Designing an antibody Fv against a MerR family transcriptional regulator

The target is a MerR family transcriptional regulator from Hyphomicrobiales: MPTYAERCFSVEEAASLAGLRRGNLDVIIHRLKDGAECLFAGKRGGRRWFSIKDITVLAVARELERSGMVLLTAVAAAFEHLQQPPDPDAILIVPVGTVSTRSGRIIADRDVARLLVEKSQTLIPIGAIAGRVTEACAEMYKNAA

The starting Fv, with heavy (HC) and light (LC) chains each numbered sequentially: VH: EVQLVESGGGLVQPGGSLRLSCAASGFYLILSEVSWVRQAPGKGLEWVSVINLFDNTQYADSVKGRFTISRHNSKNTLYLQMNSLRAEDTAVYYCARLNNGLNVWGQGTTVTVSS VL: DIVMTQSPSFLSASVGDRVTITCRASQGVSSDDLAWYQQKPGKAPKLLIYAADDLQSGVPSRFSGSGSGTEFTLTISSLQPEDFATYYCQQNDESTPITFGQGTKLEIK

Predicted starting complex, target first:
Amino acid sequence: MPTYAERCFSVEEAASLAGLRRGNLDVIIHRLKDGAECLFAGKRGGRRWFSIKDITVLAVARELERSGMVLLTAVAAAFEHLQQPPDPDAILIVPVGTVSTRSGRIIADRDVARLLVEKSQTLIPIGAIAGRVTEACAEMYKNAA
Amino acid sequence: EVQLVESGGGLVQPGGSLRLSCAASGFYLILSEVSWVRQAPGKGLEWVSVINLFDNTQYADSVKGRFTISRHNSKNTLYLQMNSLRAEDTAVYYCARLNNGLNVWGQGTTVTVSS
Amino acid sequence: DIVMTQSPSFLSASVGDRVTITCRASQGVSSDDLAWYQQKPGKAPKLLIYAADDLQSGVPSRFSGSGSGTEFTLTISSLQPEDFATYYCQQNDESTPITFGQGTKLEIK
Repeated sequence: MPTYAERCFSVEEAASLAGLRRGNLDVIIHRLKDGAECLFAGKRGGRRWFSIKDITVLAVARELERSGMVLLTAVAAAFEHLQQPPDPDAILIVPVGTVSTRSGRIIADRDVARLLVEKSQTLIPIGAIAGRVTEACAEMYKNAA
Repeated sequence: EVQLVESGGGLVQPGGSLRLSCAASGFYLILSEVSWVRQAPGKGLEWVSVINLFDNTQYADSVKGRFTISRHNSKNTLYLQMNSLRAEDTAVYYCARLNNGLNVWGQGTTVTVSS
Repeated sequence: DIVMTQSPSFLSASVGDRVTITCRASQGVSSDDLAWYQQKPGKAPKLLIYAADDLQSGVPSRFSGSGSGTEFTLTISSLQPEDFATYYCQQNDESTPITFGQGTKLEIK
């Protein structure tokens, strides 16, 4: 089993595990240019490699983008909260529909019912997504042996 | 840890120029919205400029046309080029990350514009 | 530009007091765009409250924010010795320049 930050998945595997089309992942990498290695994939032997952390950031960013967030902003918000594995019950709360950087905050899923809902917010099950990504990565790693 | 460190302040004559630097660590400027905020001696906070993830910039009217915000993403460093300096530009200059408010601040660098 | 006006500009209070500082905007401001800062002499400002009522990580629970539209408040429920500082409100409406209130200096009575 690789560690959370160990980069051992190919770009094709990372796209599949994050639920992205390969072309969309290529666009993200291109947009980040000099920053791509710091955020996601580093090159090793002429290839880019991705960690469970990198793939989880991409998976959460995809969900944020589907909720209406601009892709680069979604990547920034996901990155802020996924430098360590989240708790399995973690929910990310993000304000709806702005271009300014608002990475939101984390609450436990048991606390959702107690929110004072005065504004539209996106709720992303960041803990559940991270769990699913980790499980899928473990299965793919095991089959490659 | 998340940190911002300003440098490049000093004494300069009216009409002169100065470039401030702000080095970021623990996070990446390519994924950040960052501002310069200044504070004249004994006065309140005054926003100066901002650059967002898309390199869109905004400036306070008091500095527009004289100051330029920029960043170098691979060096993880924010800059403020200050031209045509005036006595009223004398202040401590902070860089600050905007994310759920201005949530990370540097310690500031002092600019003094005086004959 | 949106002018942010704080009241009072100066406040004298004792440890244990409940303190309220008001920030009024010259036009409506989304609660998402309203923040409060604390600054001690010779130090950089510190974020206390964002989105009008969300407490920043590491800020004591005695601090709270409320308000909407043109009027926002910062409340300290039981003043502590370390709370004597200057407080600023700030708006960040994406269509206008960022502006700060003029500050409220909170001193020992």

Every structure and outcome here is a computed prediction, and none is a laboratory measurement.

1. The first variant combines HC N99F with LC V29I. HC N99, in CDR-H3, hydrogen-bonds to target S103, including its backbone, while LC V29 makes no steady contact. Predicted affinity falls sharply relative to the starting design. No reliable pose emerges, so there are no new contacts to read. Phenylalanine cannot make asparagine's side-chain hydrogen bonds, which may contribute. The starting design remains the current lead.

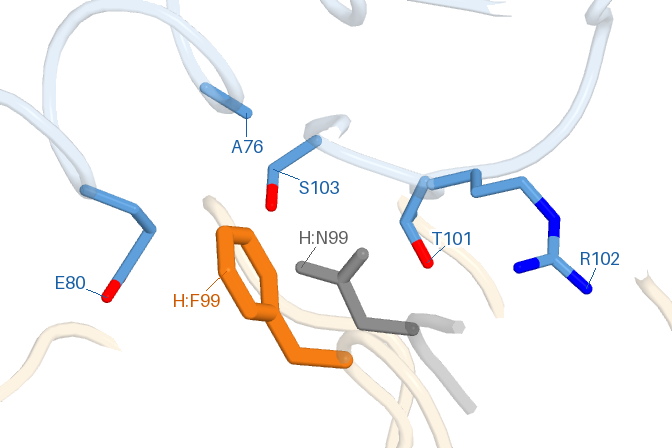
HC N99F near target E80, T101 and S103, with the old side chain in gray, the new one in orange and target residues in blue. Dashes in these pictures mark polar contacts in a single prediction; the description keeps to bonds found in a majority of the models.

2. Next come HC Y28L and HC N100D. Y28, in CDR-H1, rests against target C38, L39 and F79, and N100, in CDR-H3, hydrogen-bonds to the backbone of target G104. Against the current lead, the variant loses heavily on predicted affinity. Again the complex cannot be placed with confidence. Leucine offers less packing surface and aspartate lacks the amide's hydrogen-bond donor, so either could be responsible.

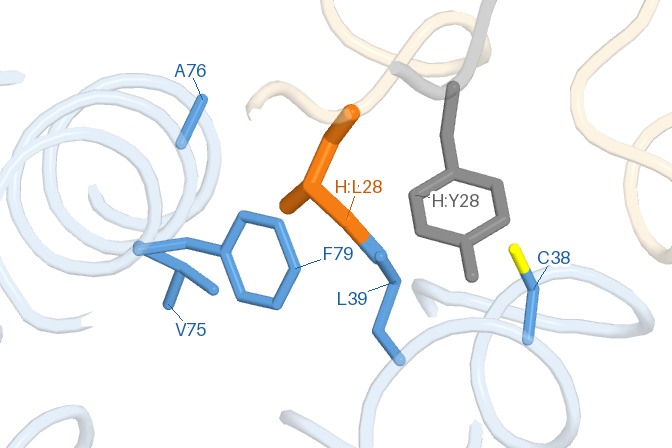
HC Y28L beside target C38, L39 and F79.

3. Here HC N99F is paired with LC D54Q. N99 bonds to target S103, and D54, in CDR-L2, forms a salt bridge with target R105. The model suggests this variant binds less tightly than the current lead. F99 lies against target E80, H81 and T101, and Q54 against R105, so polar bonds give way to packing. Both variants carrying F99 fall behind, which casts suspicion on it without isolating it.

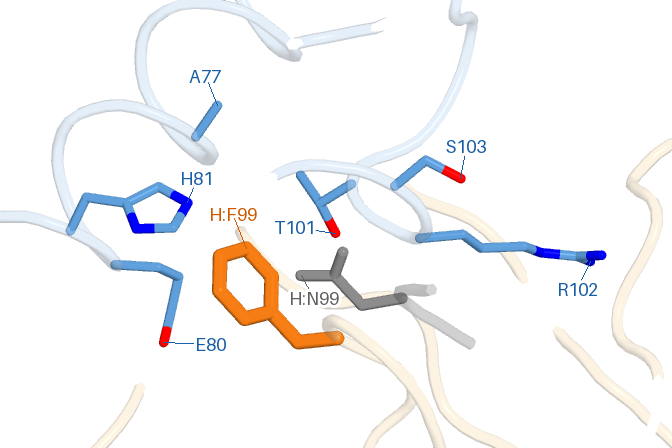
HC N99F among target E80, H81, T101 and S103.

4. This variant carries HC F54D and LC Q56K. F54, in CDR-H2, packs against target V70 and L72, whereas Q56 has no lasting contact. Predicted affinity is roughly maintained, and the current lead stays. D54 only grazes target R31, V70 and L72, K56 stays out of contact, and HC L53 picks up target T73. The aromatic ring at HC 54 appears dispensable.

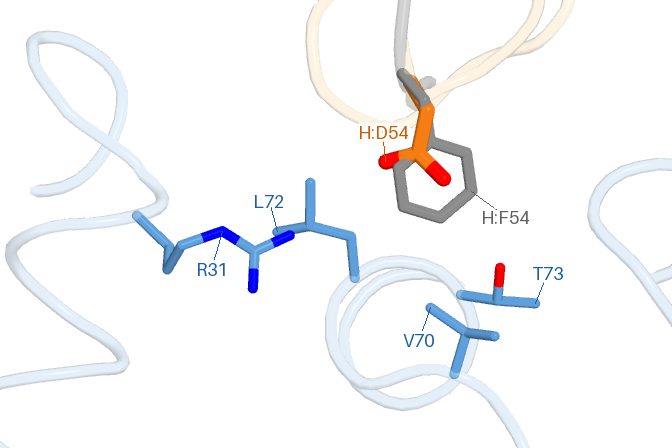
HC F54D near target R31, V70 and L72.

5. Now HC F54E joins LC Y50W. F54 covers target V70 and L72, and the framework residue Y50 just brushes target R105. The variant wins on predicted affinity and becomes the current lead. E54 forms a salt bridge with target R31, plausibly because glutamate reaches one carbon farther than aspartate. W50 packs against target P95 and G104, and HC N100 adds contacts with target R102 and S103. Either mutation could supply the gain.

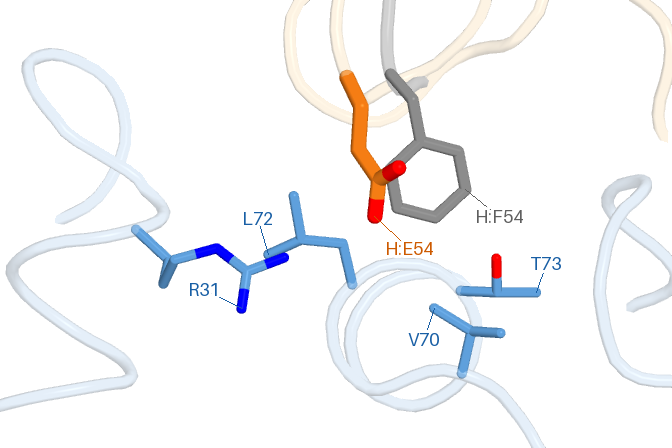
HC F54E with target R31, V70, L72 and T73.

6. HC I30K and HC L53R replace two aliphatic residues with basic ones. I30, in CDR-H1, touches target L32 and G35, and L53, in CDR-H2, touches target L72. The variant is expected to bind far less tightly than the current lead. K30 barely reaches target R31 and L32. R53 shifts to target A76 and the backbone of S100, while HC E33 and N99 lose contacts with target T101. Long, charged side chains probably suit these nonpolar surfaces poorly, especially with positive R31 nearby.

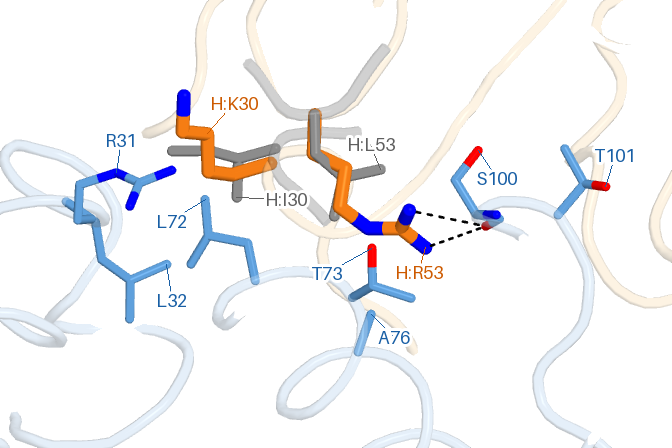
HC L53R and HC I30K near target R31, L32, L72, A76 and S100.

7. The mutations are HC Y28N and HC N100Y. Y28 packs against target C38, L39 and F79. N100 now touches target R102 and hydrogen-bonds to the backbone at T101, S103 and G104. Computed affinity drops steeply, and no dependable pose is found. Asparagine may be too small and polar for the first site, and tyrosine too bulky for the second.

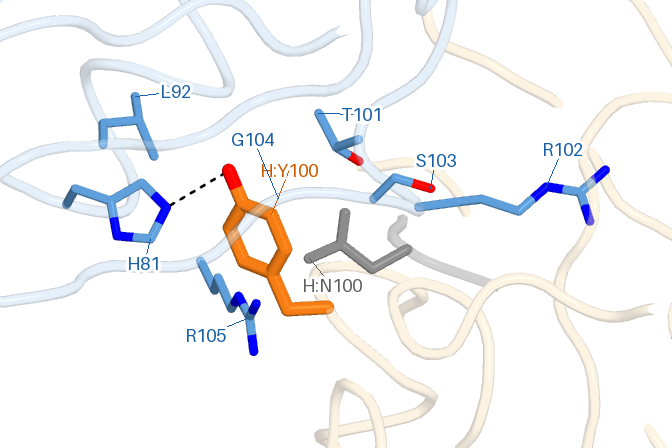
HC N100Y beside the target stretch from T101 to R105.

8. This variant pairs HC L53G with LC D33V. L53 contacts target L72, and D33, in CDR-L1, makes a salt bridge with target R102. It loses to the current lead on predicted affinity. G53 and V33 only skim their former partners, although LC W50 gains contact with R102. The likely cost is that two interactions disappear with little to replace them.

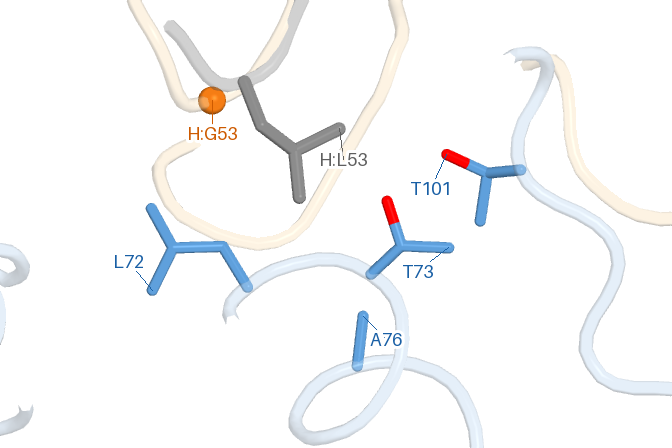
HC L53G near target L72, T73 and A76.

9. HC N100Y is now combined with LC D32I. N100 engages target T101 through G104, and D32, in CDR-L1, rests on target P95. The prediction is for much weaker binding than the current lead, with no trustworthy pose. All three variants that replace N100 behave this way. Each has a second mutation, but the pattern suggests that this target loop needs a small, neutral hydrogen-bonding partner.

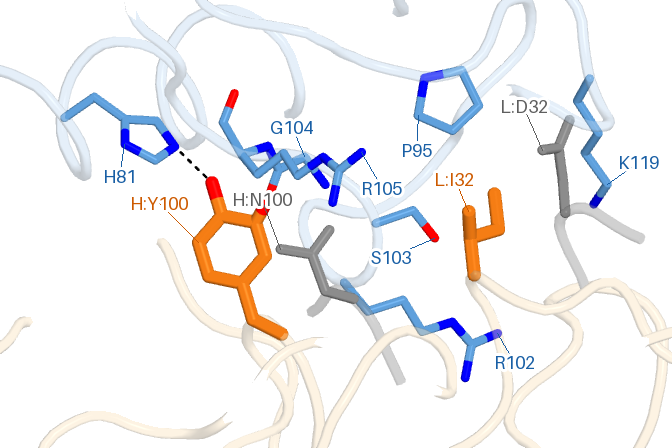
HC N100Y and LC D32I near target P95, R102, S103 and G104.

10. The next pair is HC L53V and LC D54Q. L53 touches only target L72, while D54 now forms salt bridges with target R105 and K119. Predicted affinity increases, making this the current lead. V53 contacts target L72, T73 and A76, suggesting that a compact side chain seats better against this helix. Q54 packs against R105 and hydrogen-bonds to it, and an unfavorable approach between LC D53 and target E118 disappears. D54Q also appears in the weaker variant 3, so its own contribution is uncertain.

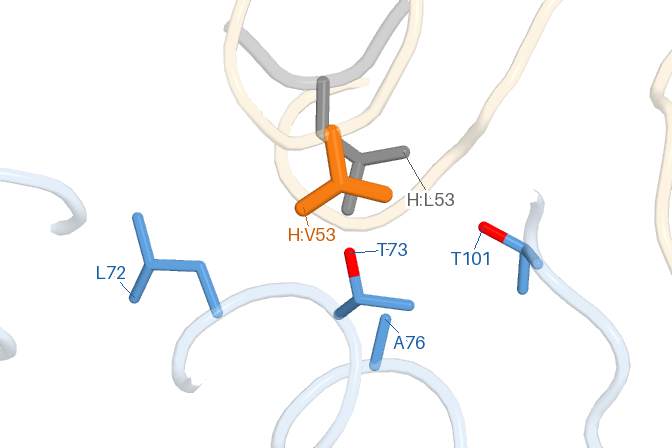
HC L53V against target L72, T73 and A76.

11. HC V53I and LC Q54D revisit the same positions. V53 touches target L72, T73 and A76, and Q54 engages target R105. The variant loses on computed affinity to the current lead. I53 retains only L72, and HC E54 loses target V70. LC D54 regains its salt bridges to R105 and K119, and LC D53 adds one to K119, so extra charge pairs do not guarantee improvement. Isoleucine may be slightly too large, although the two mutations cannot be separated.

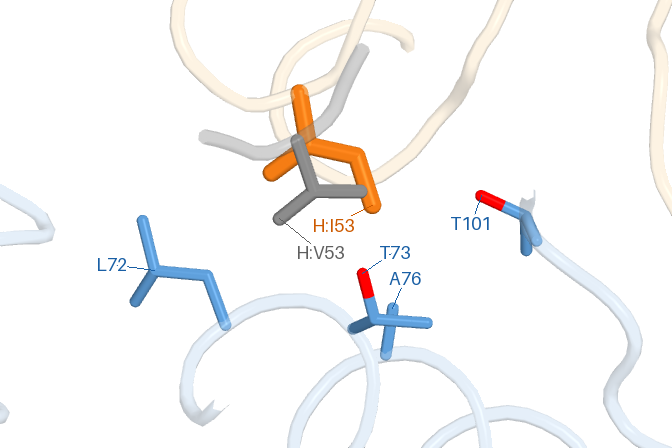
HC V53I beside target L72, T73 and A76.

12. Both HC I30V and HC L31F lie in CDR-H1. I30 contacts target L32 and G35, and L31 sits among target L32, C38, A76 and F79. The variant is modelled as binding much less tightly than the current lead. V30 loses L32, while F31 keeps leucine's partners and adds L39 and V75. Those added contacts do not explain the drop. The ring may crowd the site, as the loss of a backbone hydrogen bond between HC S74 and target D34 hints, or the shorter valine may be costly.

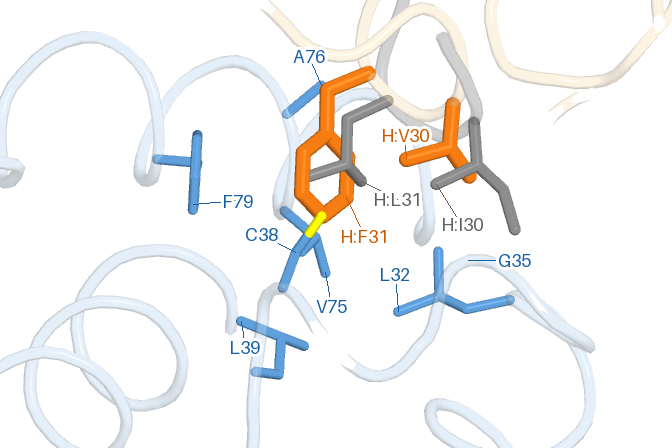
HC L31F and HC I30V among target L32, G35, C38, A76 and F79.

13. This variant contains HC Y28P and LC S30Y. Y28 packs against target A36, C38 and F79, while S30, in CDR-L1, scarcely meets target K119. Predicted affinity decreases. P28 keeps C38 and F79 but loses A36, and HC L31 loses C38. LC Y30 gains packing with target E118 and K119. As with leucine and asparagine at HC 28, a smaller residue may cover the patch less well, and proline also constrains the backbone.

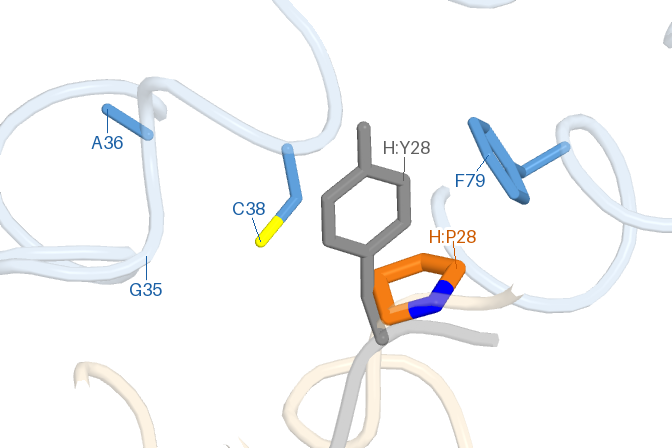
HC Y28P near target A36, C38 and F79.

14. LC D33Y is combined with LC N92F. D33 forms a salt bridge with target R102, and N92, in CDR-L3, bonds to the same arginine through its own backbone. The variant wins on predicted affinity and becomes the current lead. Y33 packs against target R102 and S103, and F92 adds packing on R102 while keeping the backbone bond. HC E33 leaves target S100 and T101 and takes over the salt bridge. Aromatic rings suit arginine's flat, charged group, which may explain why this pair gains where the variant with LC V33 loses.

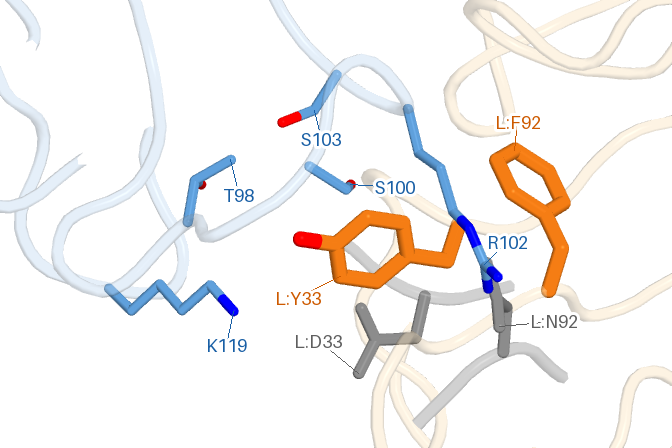
LC D33Y and LC N92F around target R102 and S103.

The best design is variant 14, which carries HC L53V and F54E with LC D33Y, Y50W, D54Q and N92F. Its interface is modelled with confidence, and its predicted affinity is far above that of the start.

Final sequence: VH: EVQLVESGGGLVQPGGSLRLSCAASGFYLILSEVSWVRQAPGKGLEWVSVINVEDNTQYADSVKGRFTISRHNSKNTLYLQMNSLRAEDTAVYYCARLNNGLNVWGQGTTVTVSS VL: DIVMTQSPSFLSASVGDRVTITCRASQGVSSDYLAWYQQKPGKAPKLLIWAADQLQSGVPSRFSGSGSGTEFTLTISSLQPEDFATYYCQQFDESTPITFGQGTKLEIK

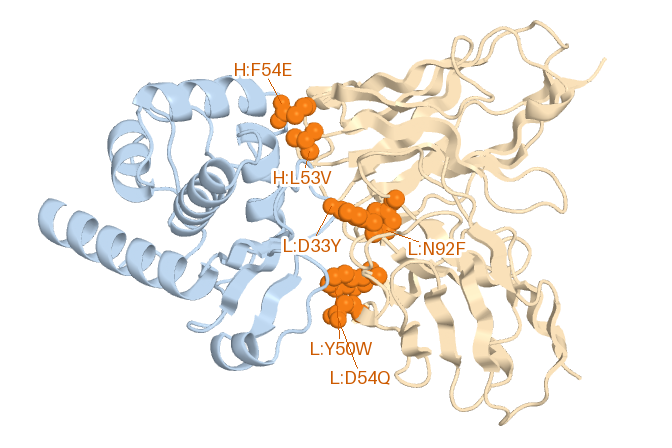
The whole final complex, with the target in pale blue, the binder in pale orange and the side chains that differ from the start as orange spheres.

What does this target want? Since every variant changes two residues, the predictions favor combinations more firmly than single choices. On the largely nonpolar surface around target L32, C38, A76 and F79, they favor keeping HC Y28, I30 and L31. Beside it, they favor a compact valine at HC 53 against target L72 and A76, and a glutamate at HC 54 that can reach target R31. HC R97 retains its salt bridge to target E80, although it is never varied.

Along the target loop from T101 to G104, the predictions favor asparagines at HC 99 and 100 for backbone hydrogen bonds. Target R102 is best served by aromatic rings at LC 33 and 92, with HC E33 supplying the opposite charge. Near target R105, the favored designs have tryptophan at LC 50 and glutamine at LC 54, though the latter has no clear contact in the final model.

The predictions argue against replacing either CDR-H3 asparagine, shrinking HC Y28, placing basic residues at HC 30 and 53 together, or enlarging HC L31 while trimming I30. More contacts or salt bridges are not enough on their own to raise predicted affinity.